A binder for the 3-hydroxyacyl-CoA dehydrogenase family protein of Clavibacter michiganensis faces a surface of mixed chemistry. At one end of the site, charged side chains sit beside a glycine that leaves the helical backbone exposed. At the other lies a patch of leucine, isoleucine and aromatic rings. The problem is to cover the nonpolar surface without stranding polar groups that would otherwise bond to water.

The target sequence is: MLPIVMQRERSGYVLNTMLAPFMRAAAELLMGGYADVETIDATWRTATGSPYGPFQIYDAIGLRNSYATARMSADPKVRAWAEYLHENYVRHGRTGIETGEGFYRYPSA

The starting design, a helical minibinder of 66 residues, is: VRPRLQRRLIREHRRYARIAKRMKRNGSSPEKVERARSTALAYLIAAALNGDPEAFRMLRDFFRSQ

Backbone model:
Amino acid sequence: MLPIVMQRERSGYVLNTMLAPFMRAAAELLMGGYADVETIDATWRTATGSPYGPFQIYDAIGLRNSYATARMSADPKVRAWAEYLHENYVRHGRTGIETGEGFYRYPSA
Amino acid sequence: VRPRLQRRLIREHRRYARIAKRMKRNGSSPEKVERARSTALAYLIAAALNGDPEAFRMLRDFFRSQ
């Protein structure tokens, strides 16, 4: 029982440690002008078979939520992402699925 | 087997969400509570990336319950 519980706690830590940098890497590719939103998501979907790419995930989370979290980070690169989200999306009311528009448009919203 | 994986990831999300709530109720440090909530979020993101449409919708609700 105890080893199984410890293994699940370790697995949760491992997963969390890998997913945060994944979402951040997508943000850095976009901010750096390496590729656009559609290209990054399509590359991920094609390469992995996932029906969603990282910017579709950001739109589901809500860009206001991502902005609120990122602006409090001790990492200046994460705070730069918060500013990018605010200037290009949040201040314009484009906060994701909840508003019908974020990185993408959601007509049925 | 994607549906079985999706169900397992959602089960782990819910488990860690309950752990975080229990820790907060029991007076655990804010650091421990936030670690459990962050883990719950990670499982939810993983479920969404694996195509669970319920997980995709649940991502919006996760932050409303903070």

All structures and binding outcomes here are computational estimates, and none has been measured. Each variant is made from the working design, the best so far, and compared with it. Target residues are identified as such, and all others belong to the binder.

The first variant combines Arg35Glu in helix 2 with Phe63Tyr in helix 3. Arg35 has no lasting contact with the target, while Phe63 rests against target Ile61 and Asn65. With these substitutions, predicted binding comes out stronger, and both enter the working design. Tyr63 keeps the same neighbours and Glu35 gains none. The added hydroxyl may suit a partly polar edge, or the changed charge may help, but the contacts do not settle which.

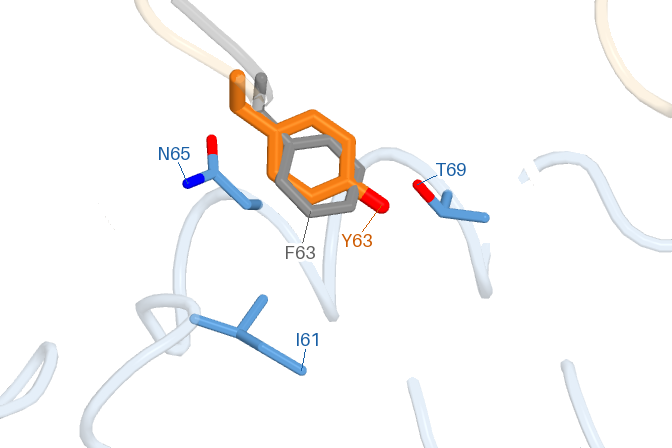
Phe63Tyr beside target Ile61, Asn65 and Thr69, with the old side chain gray, the new one orange and target residues blue. Here and below, any dashes link polar atoms that lie close in one sampled model; the discussion ignores those that don't recur across predictions.

Tyr43Phe comes next, together with Gln66Met. Tyr43, in helix 2, lies against target Gly12 and Leu15 and hydrogen bonds to that glycine's backbone; the terminal Gln66 has no steady partner. The prediction reads as probably no real difference in affinity, and neither is kept. Phe43 loses the bond but retains the packing, and Met66 stays free, suggesting that the ring matters more than its hydroxyl.

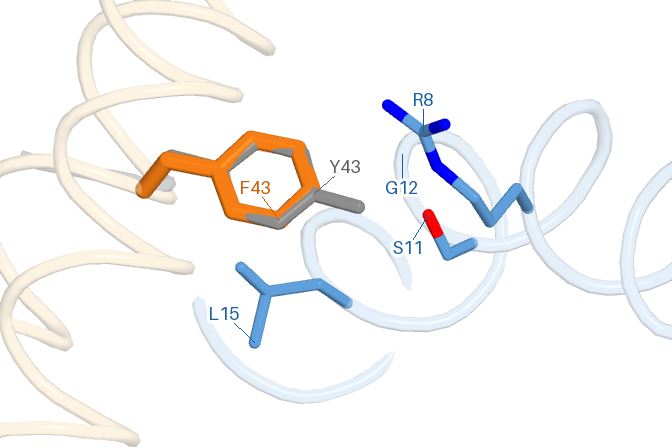
Tyr43Phe near target Ser11, Gly12 and Leu15.

Tyr63Trp enlarges the ring that meets target Ile61 and Asn65. The predicted call is that it reduces binding, so tyrosine stays. Tryptophan reaches the same residues and nothing new. Its bulk may fit this edge less comfortably, although the contacts show no clear cause.

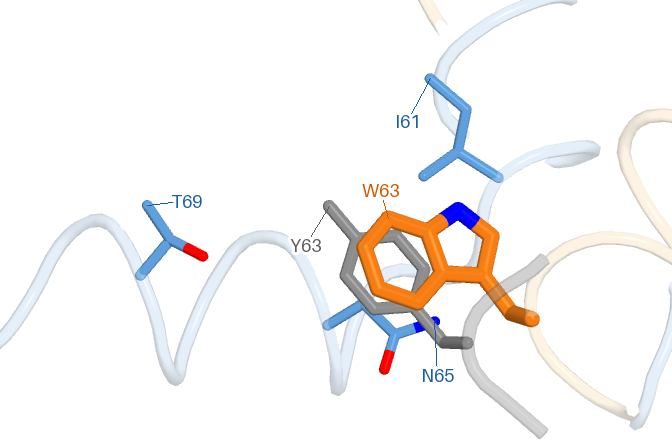
Tyr63Trp beside target Ile61, Asn65 and Thr69.

Arg60Tyr replaces a helix 3 residue that touches target Ile97 and shares a backbone hydrogen bond with target Ala60. The binder bearing it is predicted to engage the target less tightly, and is set aside. Tyr60 leans on target Glu98 instead, the backbone bond disappears, and Ile45 parts from target Ile61. Accommodating the rigid ring probably shifts the helix, which would explain how a side chain can disturb a bond between backbones.

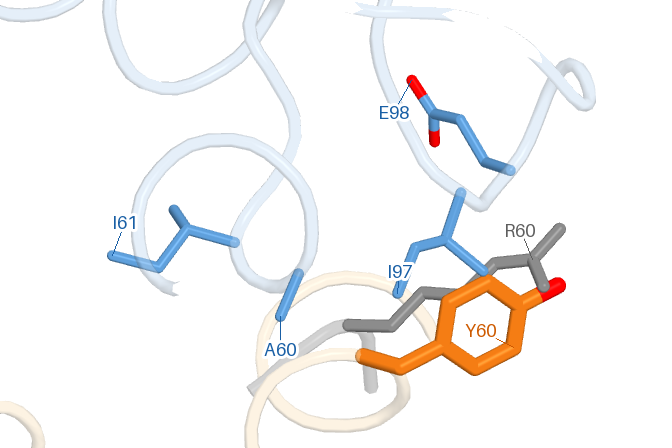
Arg60Tyr among target Ala60, Ile61, Ile97 and Glu98.

In helix 1, Arg15Glu and Tyr16Lys alter residues that only graze target Arg8 and Glu9, with Tyr16 also brushing target Gly12. According to the prediction, the pair makes the binder no better or worse at holding the target, and it is dropped. Glu15 forms a salt bridge with target Arg8, and Lys16 with target Glu9. Such exposed pairs may only just repay the cost of taking their charges out of water.

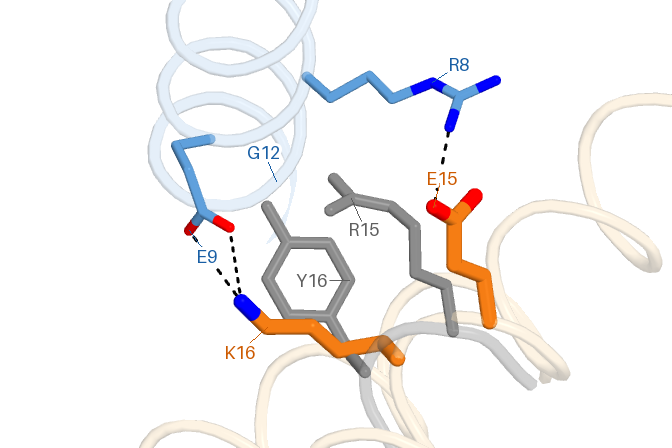
Arg15Glu and Tyr16Lys facing target Arg8, Glu9 and Gly12.

Tyr43Arg puts a flexible cation in place of the ring that covers target Gly12 and Leu15. With this substitution, computed binding comes out weaker, and Tyr43 remains. Arg43 hydrogen bonds to target Asn16 but abandons the old contacts. Also lost are the links from Glu12 to target Arg8, Ser38 to target Asn16 and Thr39 to target Gly12. Since phenylalanine is tolerated here, a flat ring probably helps seat this whole region.

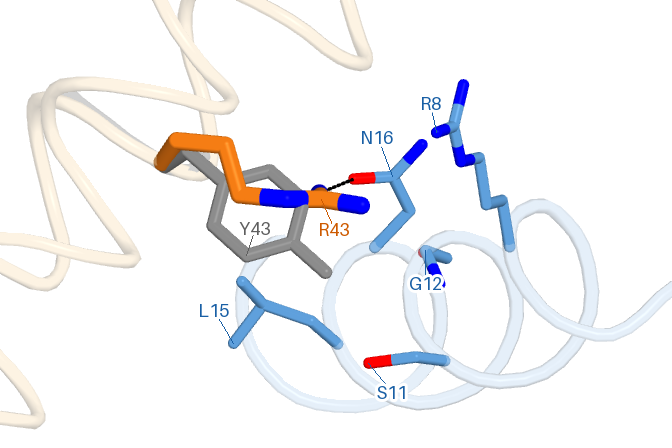
Tyr43Arg near target Gly12, Leu15 and Asn16.

Thr39Asn changes another helix 2 residue lying against target Gly12. The prediction reads as a probable gain in affinity, and Asn39 joins the working design. Its own contact is unchanged, but Arg15 now hydrogen bonds to the backbone of target Arg8, and Tyr16 to target Ser11 and the backbone of target Gly12, while Tyr43 gives up its bond to that glycine. Removing the branched threonine may let helix 1 settle closer.

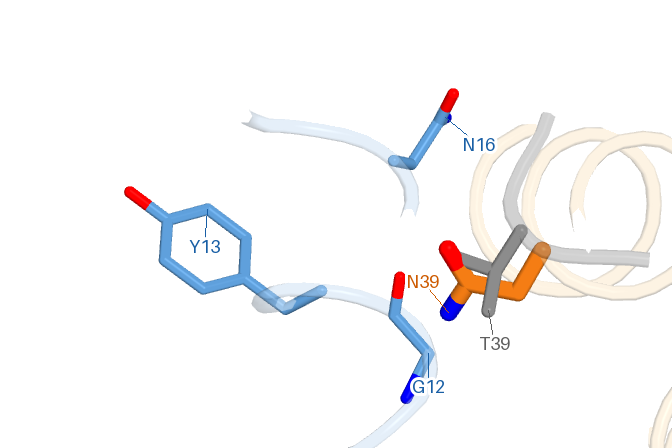
Thr39Asn beside target Gly12, Tyr13 and Asn16.

Glu12Lys reverses a charge paired with target Arg8, while Tyr63Thr removes the ring beside target Ile61 and Asn65. The predicted call is no appreciable effect on binding, so the working design stands. Lys12 hydrogen bonds to target Ser11, and Thr63 keeps the tyrosine's neighbours while adding hydrogen bonds to both. These gains may offset the loss of the salt bridge, Arg15's hydrogen bond and Arg60's packing against target Ala60.

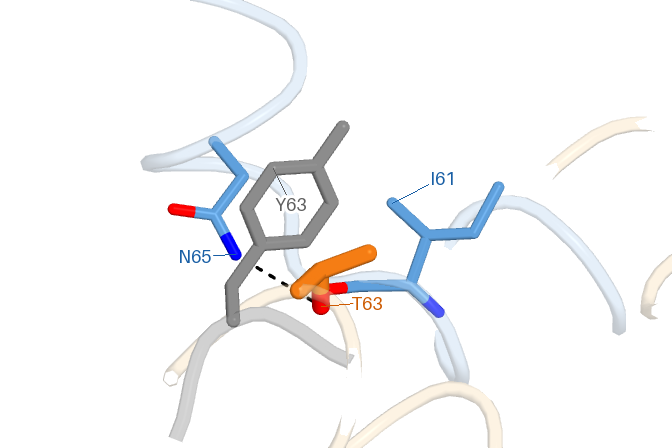
Tyr63Thr beside target Ile61 and Asn65.

Leu49Lys is paired with Arg60Ser. Leu49, in helix 2, touches target Ile57 and bonds through its backbone to target Ser50, while Arg60 lies along target Ala60 and Ile97. The binder bearing both is predicted to engage the target far less tightly, and is discarded. No reliable bound arrangement emerges. Burying lysine against a nonpolar surface is a plausible cause, but shortening residue 60 could also contribute.

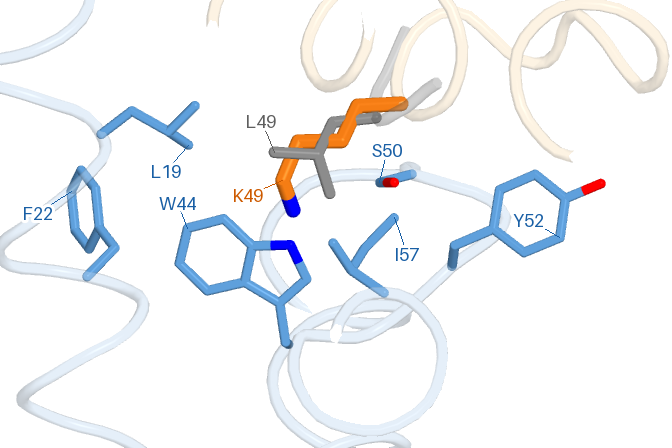
Leu49Lys among target Leu19, Phe22, Ser50 and Ile57.

Asn39Arg accompanies Phe56Glu. Asn39 sits against target Gly12, and Phe56, in helix 3, nestles among target Tyr52, Gln56, Ile57, Ala60 and Ile97. According to the prediction, the pair makes the binder far worse at holding the target, and neither is kept. The complex cannot be modelled with confidence. A carboxylate probably suits the largely nonpolar pocket poorly, and arginine may crowd the close approach to the glycine.

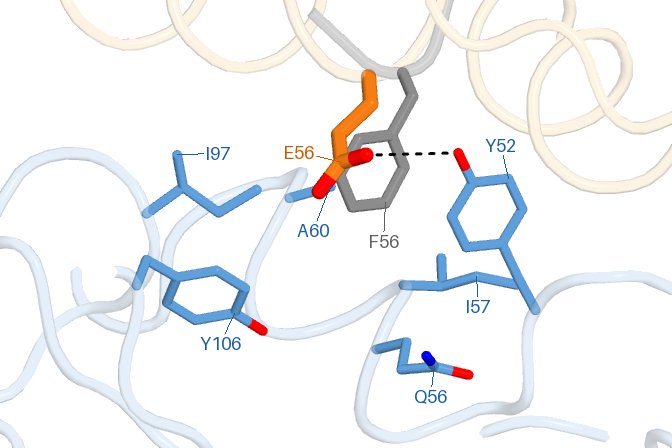
Phe56Glu among target Tyr52, Gln56, Ile57, Ala60 and Ile97.

Gly51Tyr adds a ring to the loop between helices 2 and 3, where glycine just skims target Pro51. With it, predicted binding comes out far weaker, so glycine stays. Tyr51 spreads over target Gly49, Ser50 and Pro51 and hydrogen bonds to the backbone of the first. Yet Glu12 and Arg15 lose their bonds to target Arg8, and Tyr43 its packing against target Ser11. The turn may need glycine's conformational freedom, or the ring may lever the binder out of position.

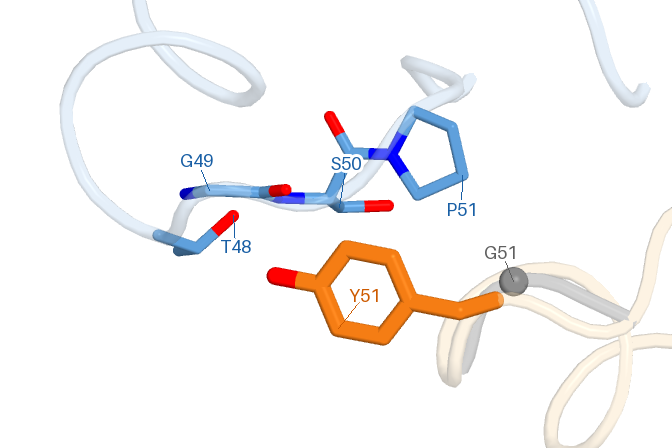
Gly51Tyr beside target Gly49, Ser50 and Pro51.

Ala42Phe enlarges a helix 2 residue facing target Leu15 and Asn16, while Phe56Leu shrinks the occupant of the pocket between target Tyr52 and Ile97. The prediction reads as a probable loss in affinity, and the pair is rejected. Phe42 reaches target Asn16, Leu19 and Ala20, and Asn39 gains a bond to target Asn16, but Ile45 loses target Leu19. Leu56 retains only target Tyr52 and Ala60. One place may be overfilled and the other underfilled.

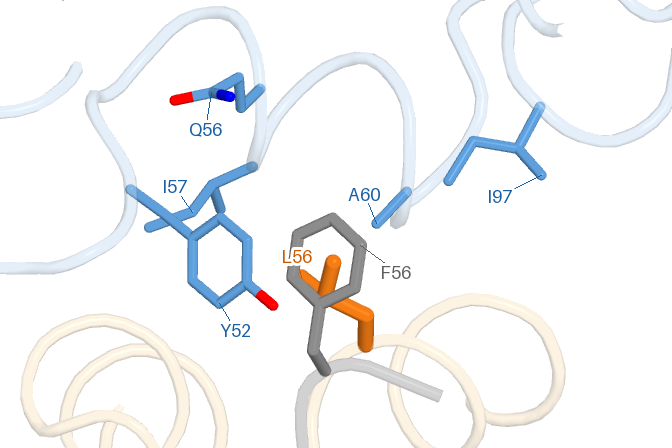
Phe56Leu among target Tyr52, Gln56, Ile57, Ala60 and Ile97.

Tyr16Glu is combined with Leu59Ile. Tyr16 hydrogen bonds to target Ser11 and the backbone of target Arg8 and Gly12; Leu59, in helix 3, covers target Ile57 and Ala60. The predicted call is essentially unchanged binding, and neither is adopted. Glu16 preserves the bond to the glycine, while Ile59 meets target Ala60 and Ile61, the latter no longer touched by Ile45 or Tyr63. Each replacement seems to preserve enough of the original role.

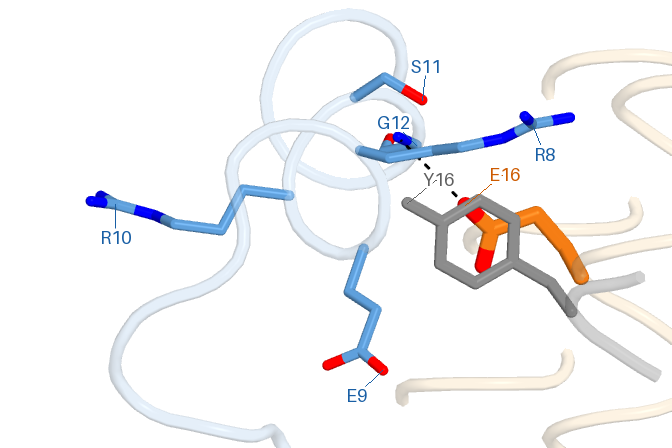
Tyr16Glu near target Arg8, Ser11 and Gly12.

Tyr16Ala and Leu59Tyr revisit those positions, one bonded around target Gly12 and the other covering target Ile57 and Ala60. The binder bearing them is expected to engage the target far less tightly, and is set aside. Ala16 merely touches target Ser11, and Tyr59 only target Ile61. Arg15 and Tyr43 lose hydrogen bonds, although Asn39 and Leu49 gain contacts. The cause could be lost polar bonding at 16, excess bulk at 59, or both.

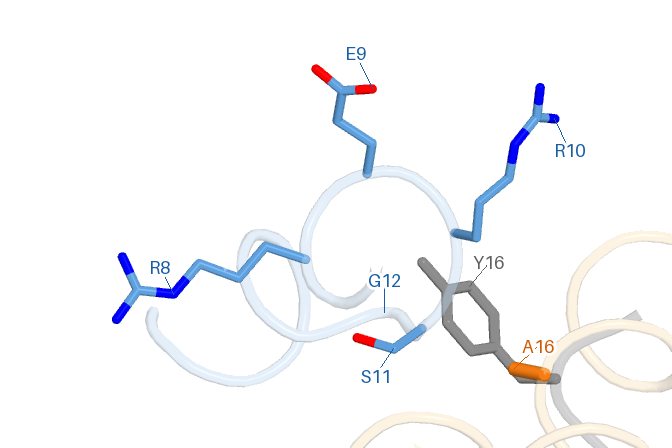
Tyr16Ala near target Arg8, Ser11 and Gly12.

Ala48Leu comes with Arg60His. Ala48, in helix 2, lies just within reach of target Pro51, Tyr52 and Ile57, and Arg60 rests on target Ala60 and Ile97. According to the prediction, the pair makes the binder much worse at holding the target, so both are dropped. Leu48 presses on target Tyr52 and Ile57, but His60 scarcely reaches target Ala60, and Arg15, Tyr16 and Phe56 all lose contacts. Leucine may prop the surfaces apart, while histidine may lack the necessary reach.

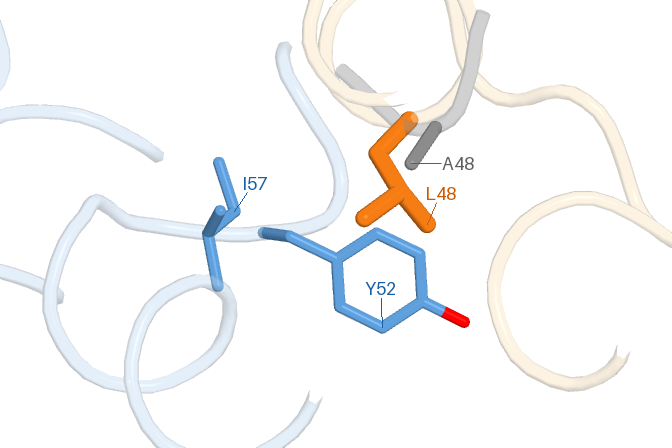
Ala48Leu beside target Tyr52 and Ile57.

Arg15Tyr is tried with Tyr63Met. Arg15 lies against target Arg8 and bonds to its backbone despite their like charges, while Tyr63 meets target Ile61 and Asn65. With these substitutions, modelled binding comes out about equal, and the working design is unchanged. Tyr15 moves to target Arg10, and Met63 keeps the existing contacts. Relief of repulsion may balance the lost bond, and position 63 apparently does not require a ring.

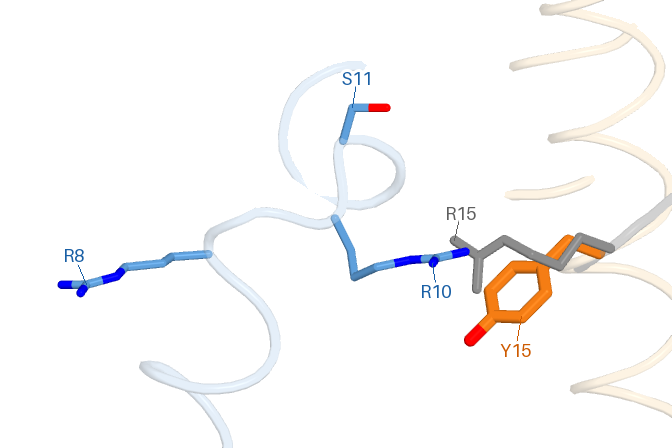
Arg15Tyr near target Arg8, Arg10 and Ser11.

Phe56Asn and Leu59Trp change neighbours on helix 3 that share target Ile57 and Ala60, with Phe56 also filling the pocket beside target Tyr52. The prediction reads as a probable large loss in affinity, and neither is retained. There is no dependable placement from which to read contacts. A small amide would presumably leave the pocket underfilled, while tryptophan may be too large for the leucine's space.

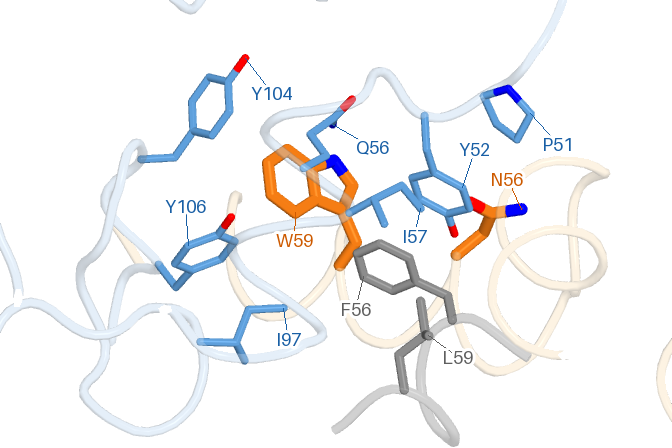
Phe56Asn and Leu59Trp, laid onto the earlier design's pose, near target Tyr52, Gln56, Ile57 and Ile97.

Ala17Val is paired with Asn39Ser. Ala17, in helix 1, has no steady contact with the target, whereas Asn39 touches target Gly12. The predicted call is enhanced binding, and both enter the working design. Ser39 stays against the glycine and adds a hydrogen bond to the backbone of target Tyr13, although Ser38 loses its bond to target Asn16. The short hydroxyl side chain plausibly suits this close approach, but Val17, still away from the target, could contribute through the binder's fold.

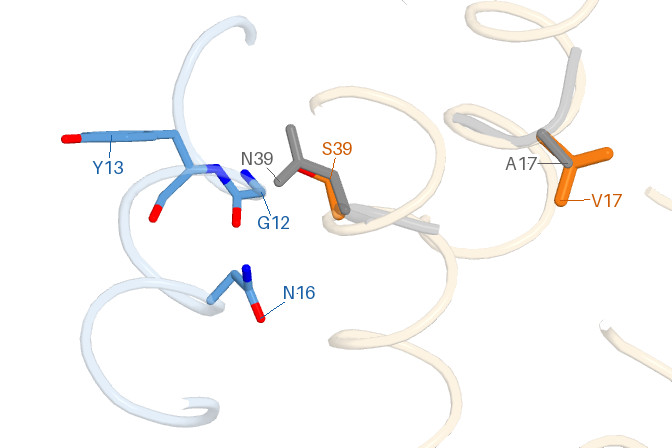
Asn39Ser and Ala17Val, with target Gly12, Tyr13 and Asn16.

Leu59Lys introduces a charge where leucine covers target Ile57 and Ala60. The binder bearing it is predicted to engage the target far less tightly, so leucine stays. Lys59 runs along target Ala60 and Ile61 and forms a salt bridge with target Glu98. Helix 2 gains some packing, but Arg15 and Arg60 lose hydrogen bonds and Phe56 parts from target Gln56. Given that isoleucine is tolerated, the salt bridge probably cannot repay the cost of a charge beside this nonpolar patch.

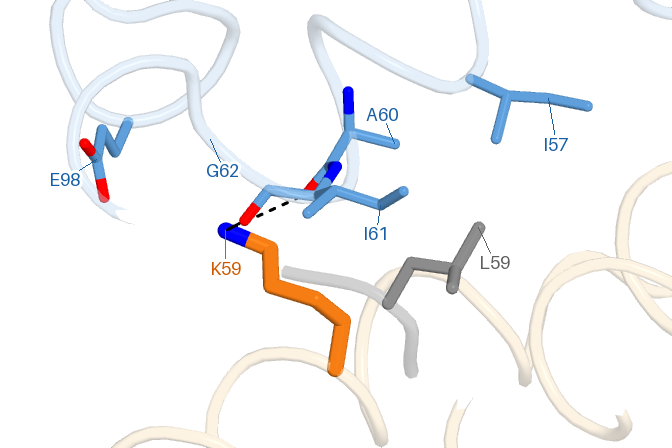
Leu59Lys among target Ile57, Ala60, Ile61 and Glu98.

The best design overall carries Ala17Val, Arg35Glu, Thr39Ser (by way of asparagine) and Phe63Tyr. It is predicted to bind far better than the starting design, and its interface is modelled with confidence.

Its sequence is: VRPRLQRRLIREHRRYVRIAKRMKRNGSSPEKVEEARSSALAYLIAAALNGDPEAFRMLRDFYRSQ

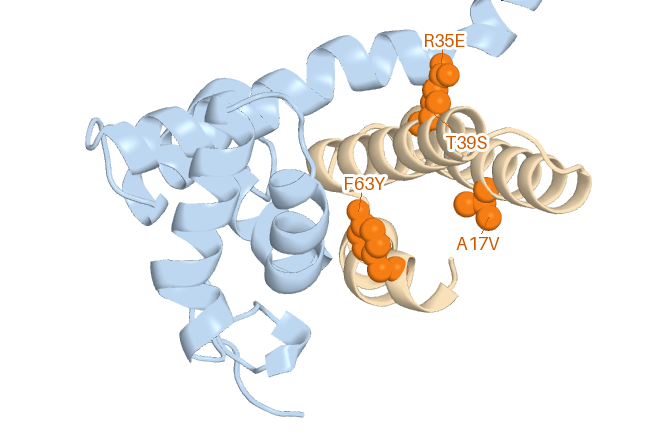
The final complex, with the target pale blue, the binder pale orange and side chains that differ from the start as orange spheres.

For this target, the predictions favor a closely fitted nonpolar core. Phe56 fills the pocket lined by target Tyr52, Ile57 and Ile97, with a medium aliphatic residue beside it at 59. Ala42, Ile45 and Leu49 cover target Leu15, Leu19 and Ile57. Arginine is preferred at 60, whose backbone bonds to target Ala60. Position 63 is more permissive: tyrosine serves, and threonine and methionine are tolerated in paired substitutions, but tryptophan is disfavored.

Around target Gly12, the predictions favor an aromatic ring at 43, a small polar residue such as serine at 39, and a side chain capable of polar bonding at 16. The charges at 12 and 15 appear negotiable. They advise against putting charge into the core, shrinking Phe56, or adding bulk at Gly51 and possibly Ala42 and Ala48, though several of these warnings rest on paired substitutions. A new salt bridge or a larger side chain is expected to offer little if it unseats the rest of the interface.